An asparagine on a β-strand of 3-aminobutyryl-CoA ammonia lyase from Shimazuella alba marks this site, drawing hydrogen bonds from two light-chain loops of the starting binder, an antibody Fv. All structures and effects on binding described here come from computational prediction, not from laboratory tests.

Target sequence: MKAIIRVRISQHDAHYGGGLVSGAQILGLFGDAATEVLIRQDGDEGLFVAYDEVVFLAPVYAGDFLEVSATLERKGNRSRKFSFQAIKVIEASRDLSQPSKAHVLAPPVVVANASGTCVIPRQGSK

Starting design: VH: EVQLLESGGGLVQPGGSLRLSCAASGFSLSDGGNNWVRQAPGKGLEWVSSIYFGGGRTYYADSVKGRFTISRDNSKNTLYLQMNSLRAEDTAVYYCAGYAPKKQMYVWGQGTTVTVSS VL: DIQMTQSPSSLSASVGDRVTITCRSSQRVEYSFNWYQQKPGKAPKLLIFVATYLQSGVPSRFRGSGSETDFTLTISGLQPEDSATYYCQQFFRARQTFGGGTKVEIK

Backbone model:
Amino acid sequence: MKAIIRVRISQHDAHYGGGLVSGAQILGLFGDAATEVLIRQDGDEGLFVAYDEVVFLAPVYAGDFLEVSATLERKGNRSRKFSFQAIKVIEASRDLSQPSKAHVLAPPVVVANASGTCVIPRQGSK
Amino acid sequence: EVQLLESGGGLVQPGGSLRLSCAASGFSLSDGGNNWVRQAPGKGLEWVSSIYFGGGRTYYADSVKGRFTISRDNSKNTLYLQMNSLRAEDTAVYYCAGYAPKKQMYVWGQGTTVTVSS
Amino acid sequence: DIQMTQSPSSLSASVGDRVTITCRSSQRVEYSFNWYQQKPGKAPKLLIFVATYLQSGVPSRFRGSGSETDFTLTISGLQPEDSATYYCQQFFRARQTFGGGTKVEIK
């Protein structure tokens, strides 16, 4: 099962000079996508326990559009293992002479890859 | 216009050290991930090491971990591979490769040859 | 590490043939997947990146397809200059891996 969140990154989310968005923002979106999968799969929001790997491949700036995905890879009794990817599908202009210009990226730019584990309440207590 | 150019290869004795350089032009190495990939004579491609944007995260193949160090000098737009405690099995052509997201390109250099032999 | 199983290891085909090379990853790699061409004595050349996108300047007879774990490189109408070794690569994990290569020869 897979969930996808499409989002336009706001200026409010940019914490660094030049409108750069922190990796923590991307991790928050991964958590949101995983929660959607858990609700649909298990009827529970679950709890994000840990990432085992996170790789940031390209920067994200305010005005960019991302697609963020969570895919359920393995289902244990209480554990749910996920893979995550964030891709940039639209890039806002960084040219101050054309500040409202933007363009669709084909191909999209891979921004981040990750994997991690969530847990849910024990099912069928016996 | 976009180019990577490796240098610093050569003949070295086992246990020796060598530093490879990779100069980028037409794009900034700091915008994406940068890699060293090697190819032993008659063999396939083997990933060696990566440094991602921001410069704080580095990764190594098990075969080189503890012996090789990847680094980047953003002011010179140059990627480095410091190779210590060289072994015969490190003999290969070493390529640098980098992702240039603003150009939507993945760029390879022409390679530099490292020969580790007595 | 993610294993990349490439098949066949070699093939021989005639000019004009349709050639198919497969690569299977041991884990999902989503869009973090490339195809390369390497001719003897030359650096690898990117053909297909982000699984299905043709690099600028690559002939349209090359096509990448698939996603997640199963990927295919197809050459429709093989040409003499396509004689080379082809490699798949994942970059989903920080510890990247390449397939073992497929050598394509012209009969």

Binder residues carry H: or L: for the heavy or light chain, and target residues have no prefix. Numbering is sequential along each chain and follows no antibody scheme. The asparagine is N113. Each candidate is built on and compared with the current lead, initially the starting design.

## Candidate 1

What consequence does H:K102->R, in CDR-H3, have for binding?

Result: Predicted binding becomes stronger, and the candidate becomes the current lead. Both side chains are positive and neither makes steady contact with the target here, so the contacts do not explain the gain.

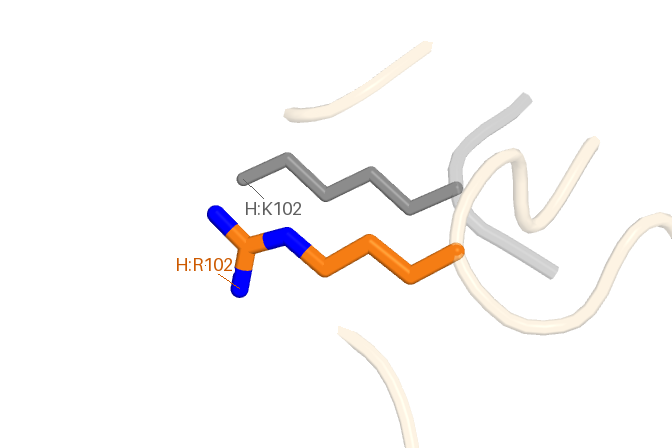
H:K102->R, with the old side chain gray and the new one orange; target residues, blue in other close-ups, are too distant to appear. Throughout, dashed lines are the polar contacts of just the one model drawn; the description keeps to bonds found in a majority of the models.

## Candidate 2

Is the L:Y53->M variant, altered in CDR-L2, predicted to bind more strongly?

Result: No, it appears to bind far more weakly and is dropped. The tyrosine rests against A106, P107 and P108 in a target loop, whereas the methionine variant cannot be placed reliably. A long, flexible side chain may suit this proline-rich surface poorly.

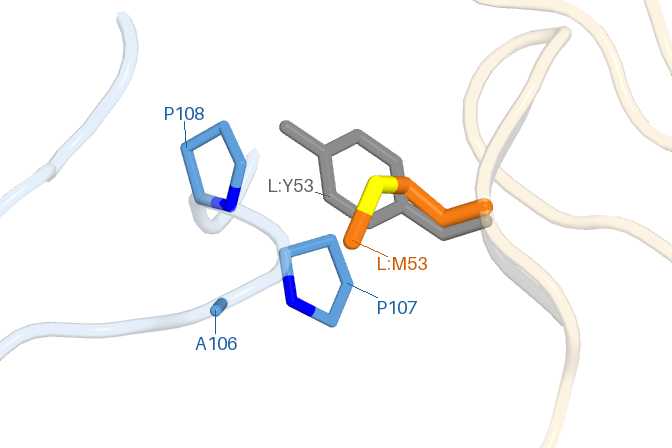
L:Y53->M, overlaid on the earlier design's pose beside target A106, P107 and P108.

## Candidate 3

Does H:Y99->L, in CDR-H3, reduce how well the binder holds the target?

Result: Yes, the predicted hold is reduced, so tyrosine stays. Its ring lies against V109, while the leucine variant's position is uncertain. Leucine is hydrophobic too, but may lack the reach or flat shape needed here.

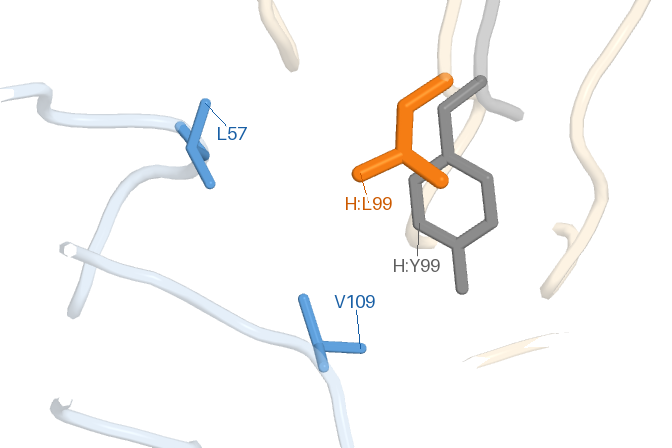
H:Y99->L with target L57 and V109.

## Candidate 4

Does L:A94->Y, in CDR-L3, compromise recognition of the target?

Result: Yes, predicted recognition is severely compromised, and alanine is retained. The alanine makes a backbone hydrogen bond to E53; with tyrosine, no dependable arrangement emerges. Such a bond needs no large side chain, and a bulky ring may crowd the neighboring strand.

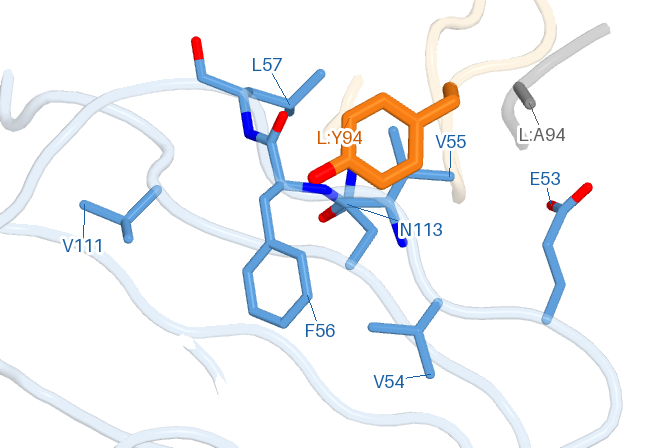
L:A94->Y, overlaid on the earlier design's pose near target E53 through L57, V111 and N113.

## Candidate 5

What does L:Y31->R, in CDR-L1, do to binding?

Result: Computed binding becomes stronger, and the substitution is carried forward. Arginine preserves the tyrosine's backbone hydrogen bond to Q85 and its contact with I87, gives up packing against Q85, and adds a salt bridge to E67. That charge pairing plausibly helps offset losses elsewhere: the L:E30 salt bridge with K2, and the packing of L:R28 against T71 and L:V50 against P107.

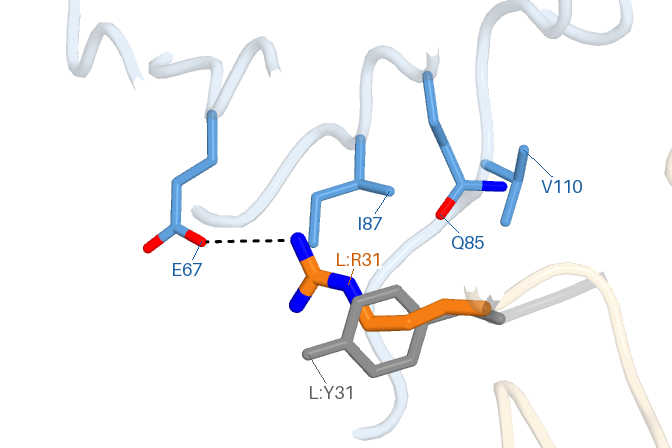
L:Y31->R with target E67, Q85, I87 and V110.

## Candidate 6

Is the H:R57->N variant, altered in CDR-H2, expected to bind more strongly?

Result: Yes, it appears to, and it becomes the current lead. Arginine has no steady partner, and asparagine only grazes F56. Meanwhile, L:E30 loses a hydrogen bond to S83 and L:V50 loses contact with V110. A shorter, neutral residue may sit more comfortably beside the hydrophobic F56, but the contacts offer little explanation.

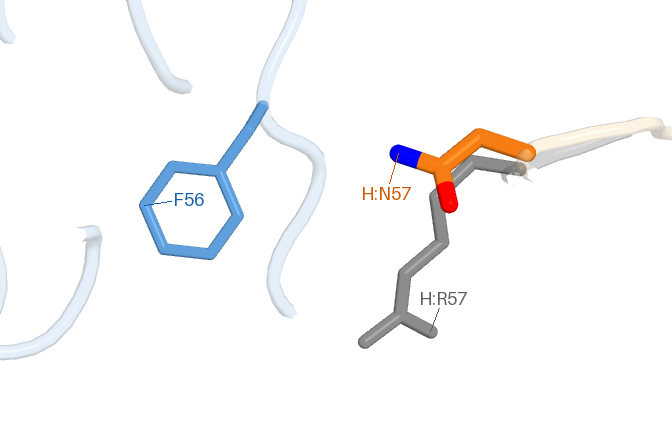
H:R57->N with target F56.

## Candidate 7

Does H:F53->I, in CDR-H2, loosen the binder's hold?

Result: Yes, the modelled hold is greatly reduced, and phenylalanine stays. Its ring covers F56, L57, A58 and P59, while isoleucine reaches only L57 and A58. Elsewhere, L:R28 gains a salt bridge with E73, and L:E30 gains one with K2 while trading packing for a hydrogen bond at S83. That these do not compensate suggests broad coverage of the hydrophobic patch matters more.

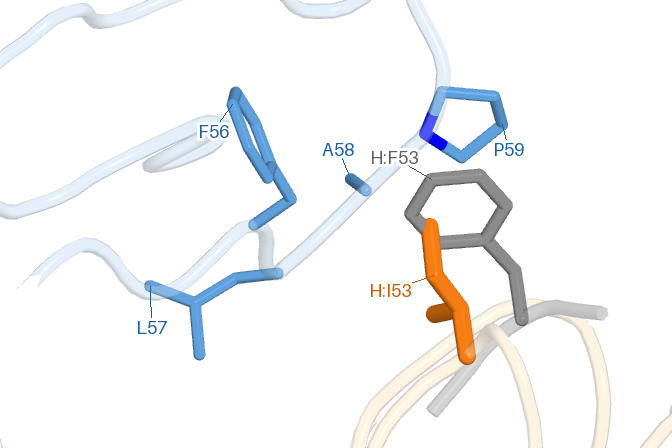
H:F53->I with target F56, L57, A58 and P59.

## Candidate 8

Does H:M105->E, in CDR-H3, compromise recognition?

Result: Yes, predicted recognition suffers, and the candidate is set aside. Neither residue steadily touches the target, and the light chain actually gains packing, L:V50 against V110 and L:F92 against S83 and A114. The contacts leave the decline unexplained.

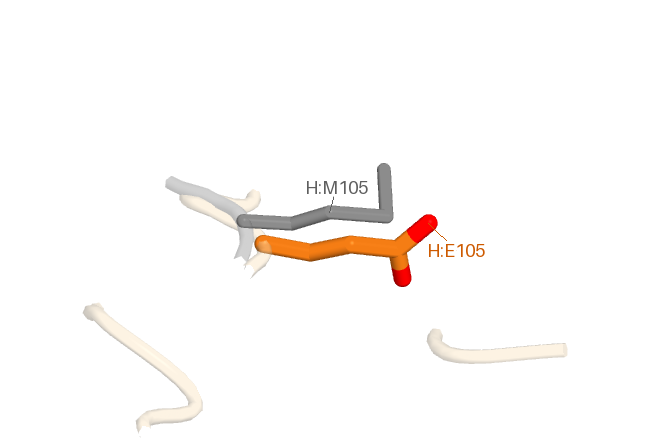
H:M105->E, with no target residue near enough to draw.

## Candidate 9

What consequence does L:E30->H, in CDR-L1, have for binding?

Result: Predicted binding becomes stronger, and histidine joins the current lead. Glutamate only leans on S83, whereas histidine hydrogen-bonds to S83 and lies against both S83 and Q85. L:R28 also gains a salt bridge with E73, and L:Y53 a contact with A106. The ring probably fits the strand surface better, and removing a negative charge near E73 may help.

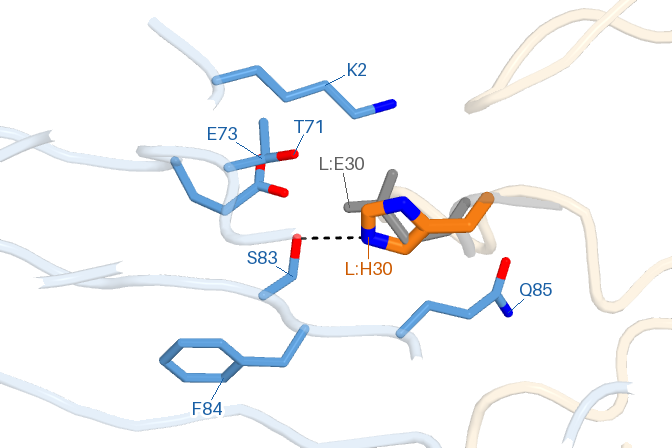
L:E30->H with target K2, T71, E73 and S83 through Q85.

## Candidate 10

Is the variant combining H:Y106->L in CDR-H3 with L:Y53->G in CDR-L2 predicted to bind more strongly?

Result: Yes, it appears to bind more strongly, and both substitutions are kept. Neither residue at H:106 has a steady target contact. Glycine gives up the tyrosine's packing across A106, P107 and P108 and merely brushes P107. However, H:Q104 now hydrogen-bonds to the P107 backbone, L:R31 meets P108, and L:V50 meets V110. Reduced bulk may let neighboring residues settle against the target, but neither substitution can be credited alone.

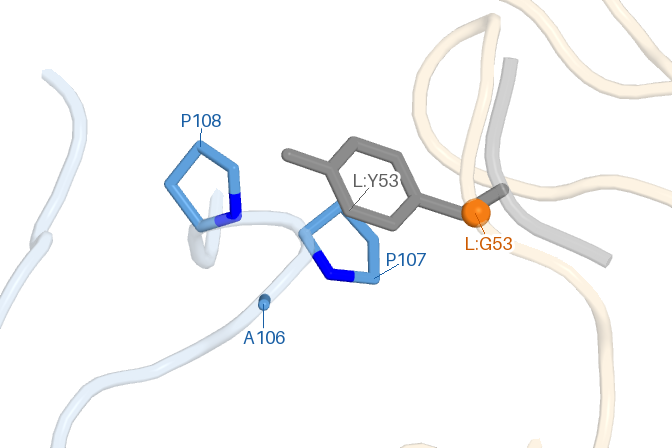
L:Y53->G with target A106, P107 and P108.

## Candidate 11

Do L:V50->P in CDR-L2 and L:F92->Y in CDR-L3 together reduce the binder's hold?

Result: Yes, the computed hold is much weaker, and both are discarded. Proline retains valine's contacts with P107 and V110. Tyrosine retains the packing and backbone hydrogen bond at N113 and adds hydrogen bonds to the F84 and A114 backbones. L:R31 gains contact with I87, while L:F49 loses P107. These changes hardly explain so large a decline. Proline might strain its loop, or burying the hydroxyl might be costly; the two effects cannot be separated.

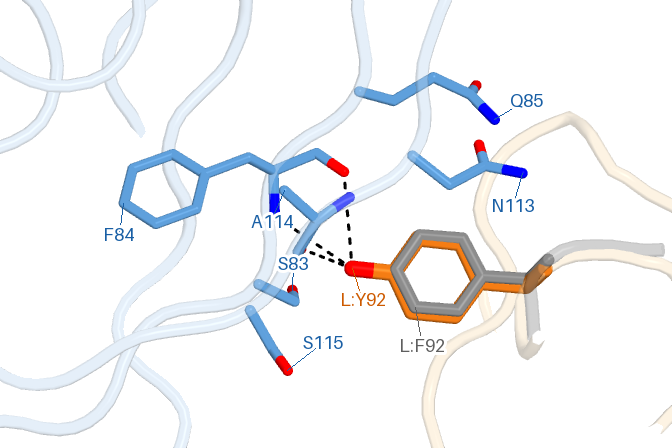
L:F92->Y with target S83 through Q85 and N113 through S115.

## Candidate 12

Does L:H30->T compromise recognition of the target?

Result: Yes, predicted recognition is far poorer, so histidine remains. Threonine hydrogen-bonds to Q85 but loses histidine's bond to S83 and its packing against both residues. L:R31 also loses its backbone bond to Q85 and contact with P108, and H:Q104 its bond to P107. The short, branched side chain seems to unsettle the surrounding interface.

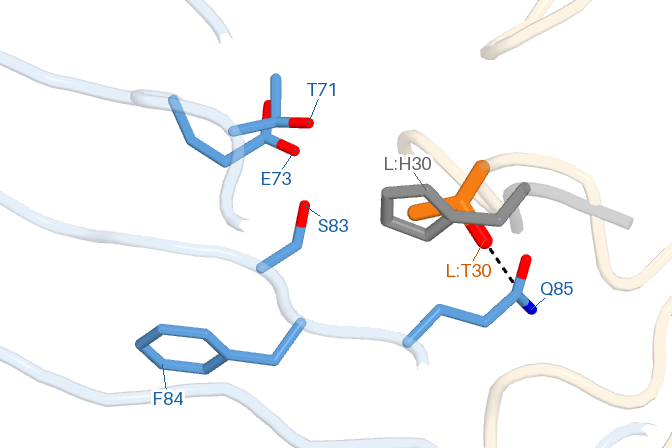
L:H30->T with target T71, E73 and S83 through Q85.

## Candidate 13

How does L:H30->Q affect binding?

Result: Modelled binding becomes weaker, and the current lead stands. Glutamine keeps the hydrogen bond to S83 and the contact with Q85, but no longer packs against S83. The hydrogen bond alone apparently cannot replace a ring.

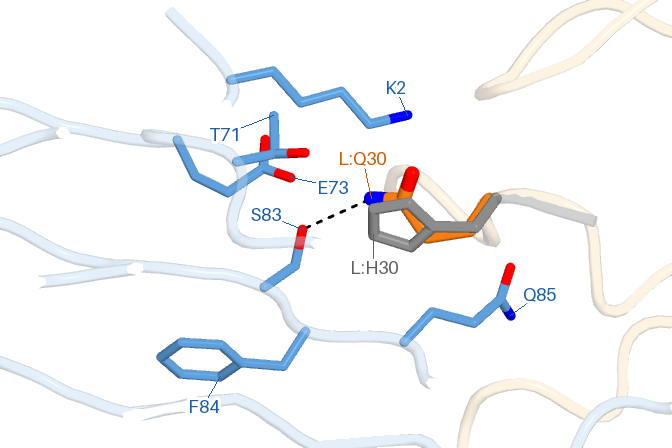
L:H30->Q with target K2, T71, E73 and S83 through Q85.

## Candidate 14

Is the L:H30->F variant predicted to bind more strongly?

Result: No, it appears comparable, and histidine is kept. Phenylalanine loses the hydrogen bond to S83 but spreads across S83, F84 and Q85. Alongside glutamate, threonine and glutamine, this suggests that a flat ring matters more here than hydrogen bonding.

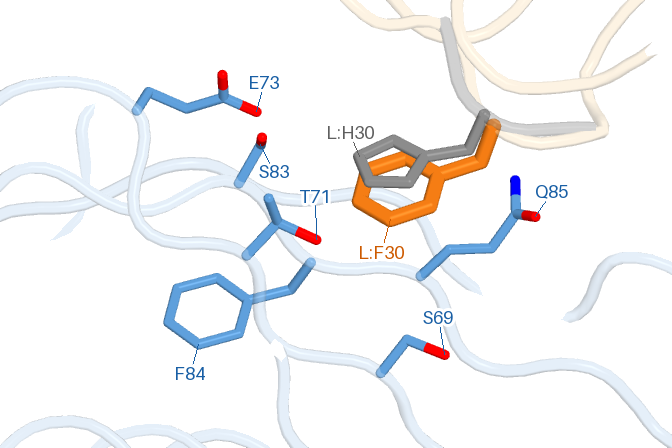
L:H30->F with target S69, T71, E73 and S83 through Q85.

## What the predictions favor

Candidate 10 is the best overall, with a confidently modelled interface and far better predicted binding than the start. It carries H:R57->N, H:K102->R, H:Y106->L, L:E30->H, L:Y31->R and L:Y53->G.

Final design: VH: EVQLLESGGGLVQPGGSLRLSCAASGFSLSDGGNNWVRQAPGKGLEWVSSIYFGGGNTYYADSVKGRFTISRDNSKNTLYLQMNSLRAEDTAVYYCAGYAPRKQMLVWGQGTTVTVSS VL: DIQMTQSPSSLSASVGDRVTITCRSSQRVHRSFNWYQQKPGKAPKLLIFVATGLQSGVPSRFRGSGSETDFTLTISGLQPEDSATYYCQQFFRARQTFGGGTKVEIK

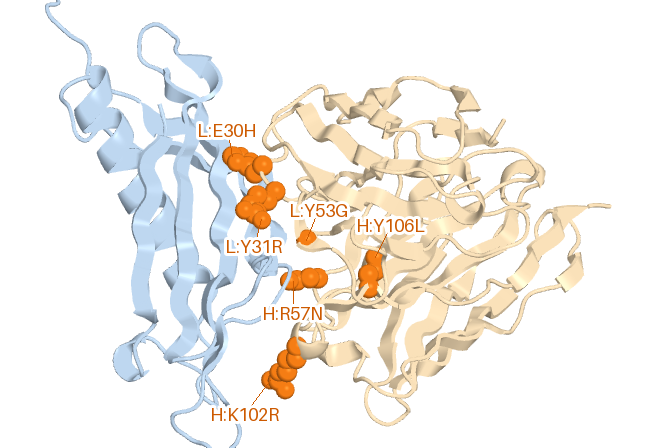
The final complex, with the target pale blue, the binder pale orange and side chains that differ from the start as orange spheres.

The predictions favor aromatic packing around a hydrogen-bonded center. H:Y52 and H:F53 cover V55 through P59, L:F91 covers L57 and V110, and L:F49 and L:V50 meet P107. At the center, L:S32 bonds to Q85 and N113, while L:F91 and L:F92 make backbone bonds with N113. Salt bridges join L:R28 to E73, L:R93 to E53 and L:E68 to K2.

The preferred side chains are histidine or phenylalanine at L:30, aromatic rings at H:53 and H:99, a small residue at L:94, and arginine at L:31, although its E67 bridge is absent from the final model. Glycine at L:53 is favored in combination with leucine at H:106. The predictions argue against swapping those rings for the non-aromatic residues tried, and against methionine at L:53, tyrosine at L:94, glutamate at H:105, and proline at L:50 paired with tyrosine at L:92.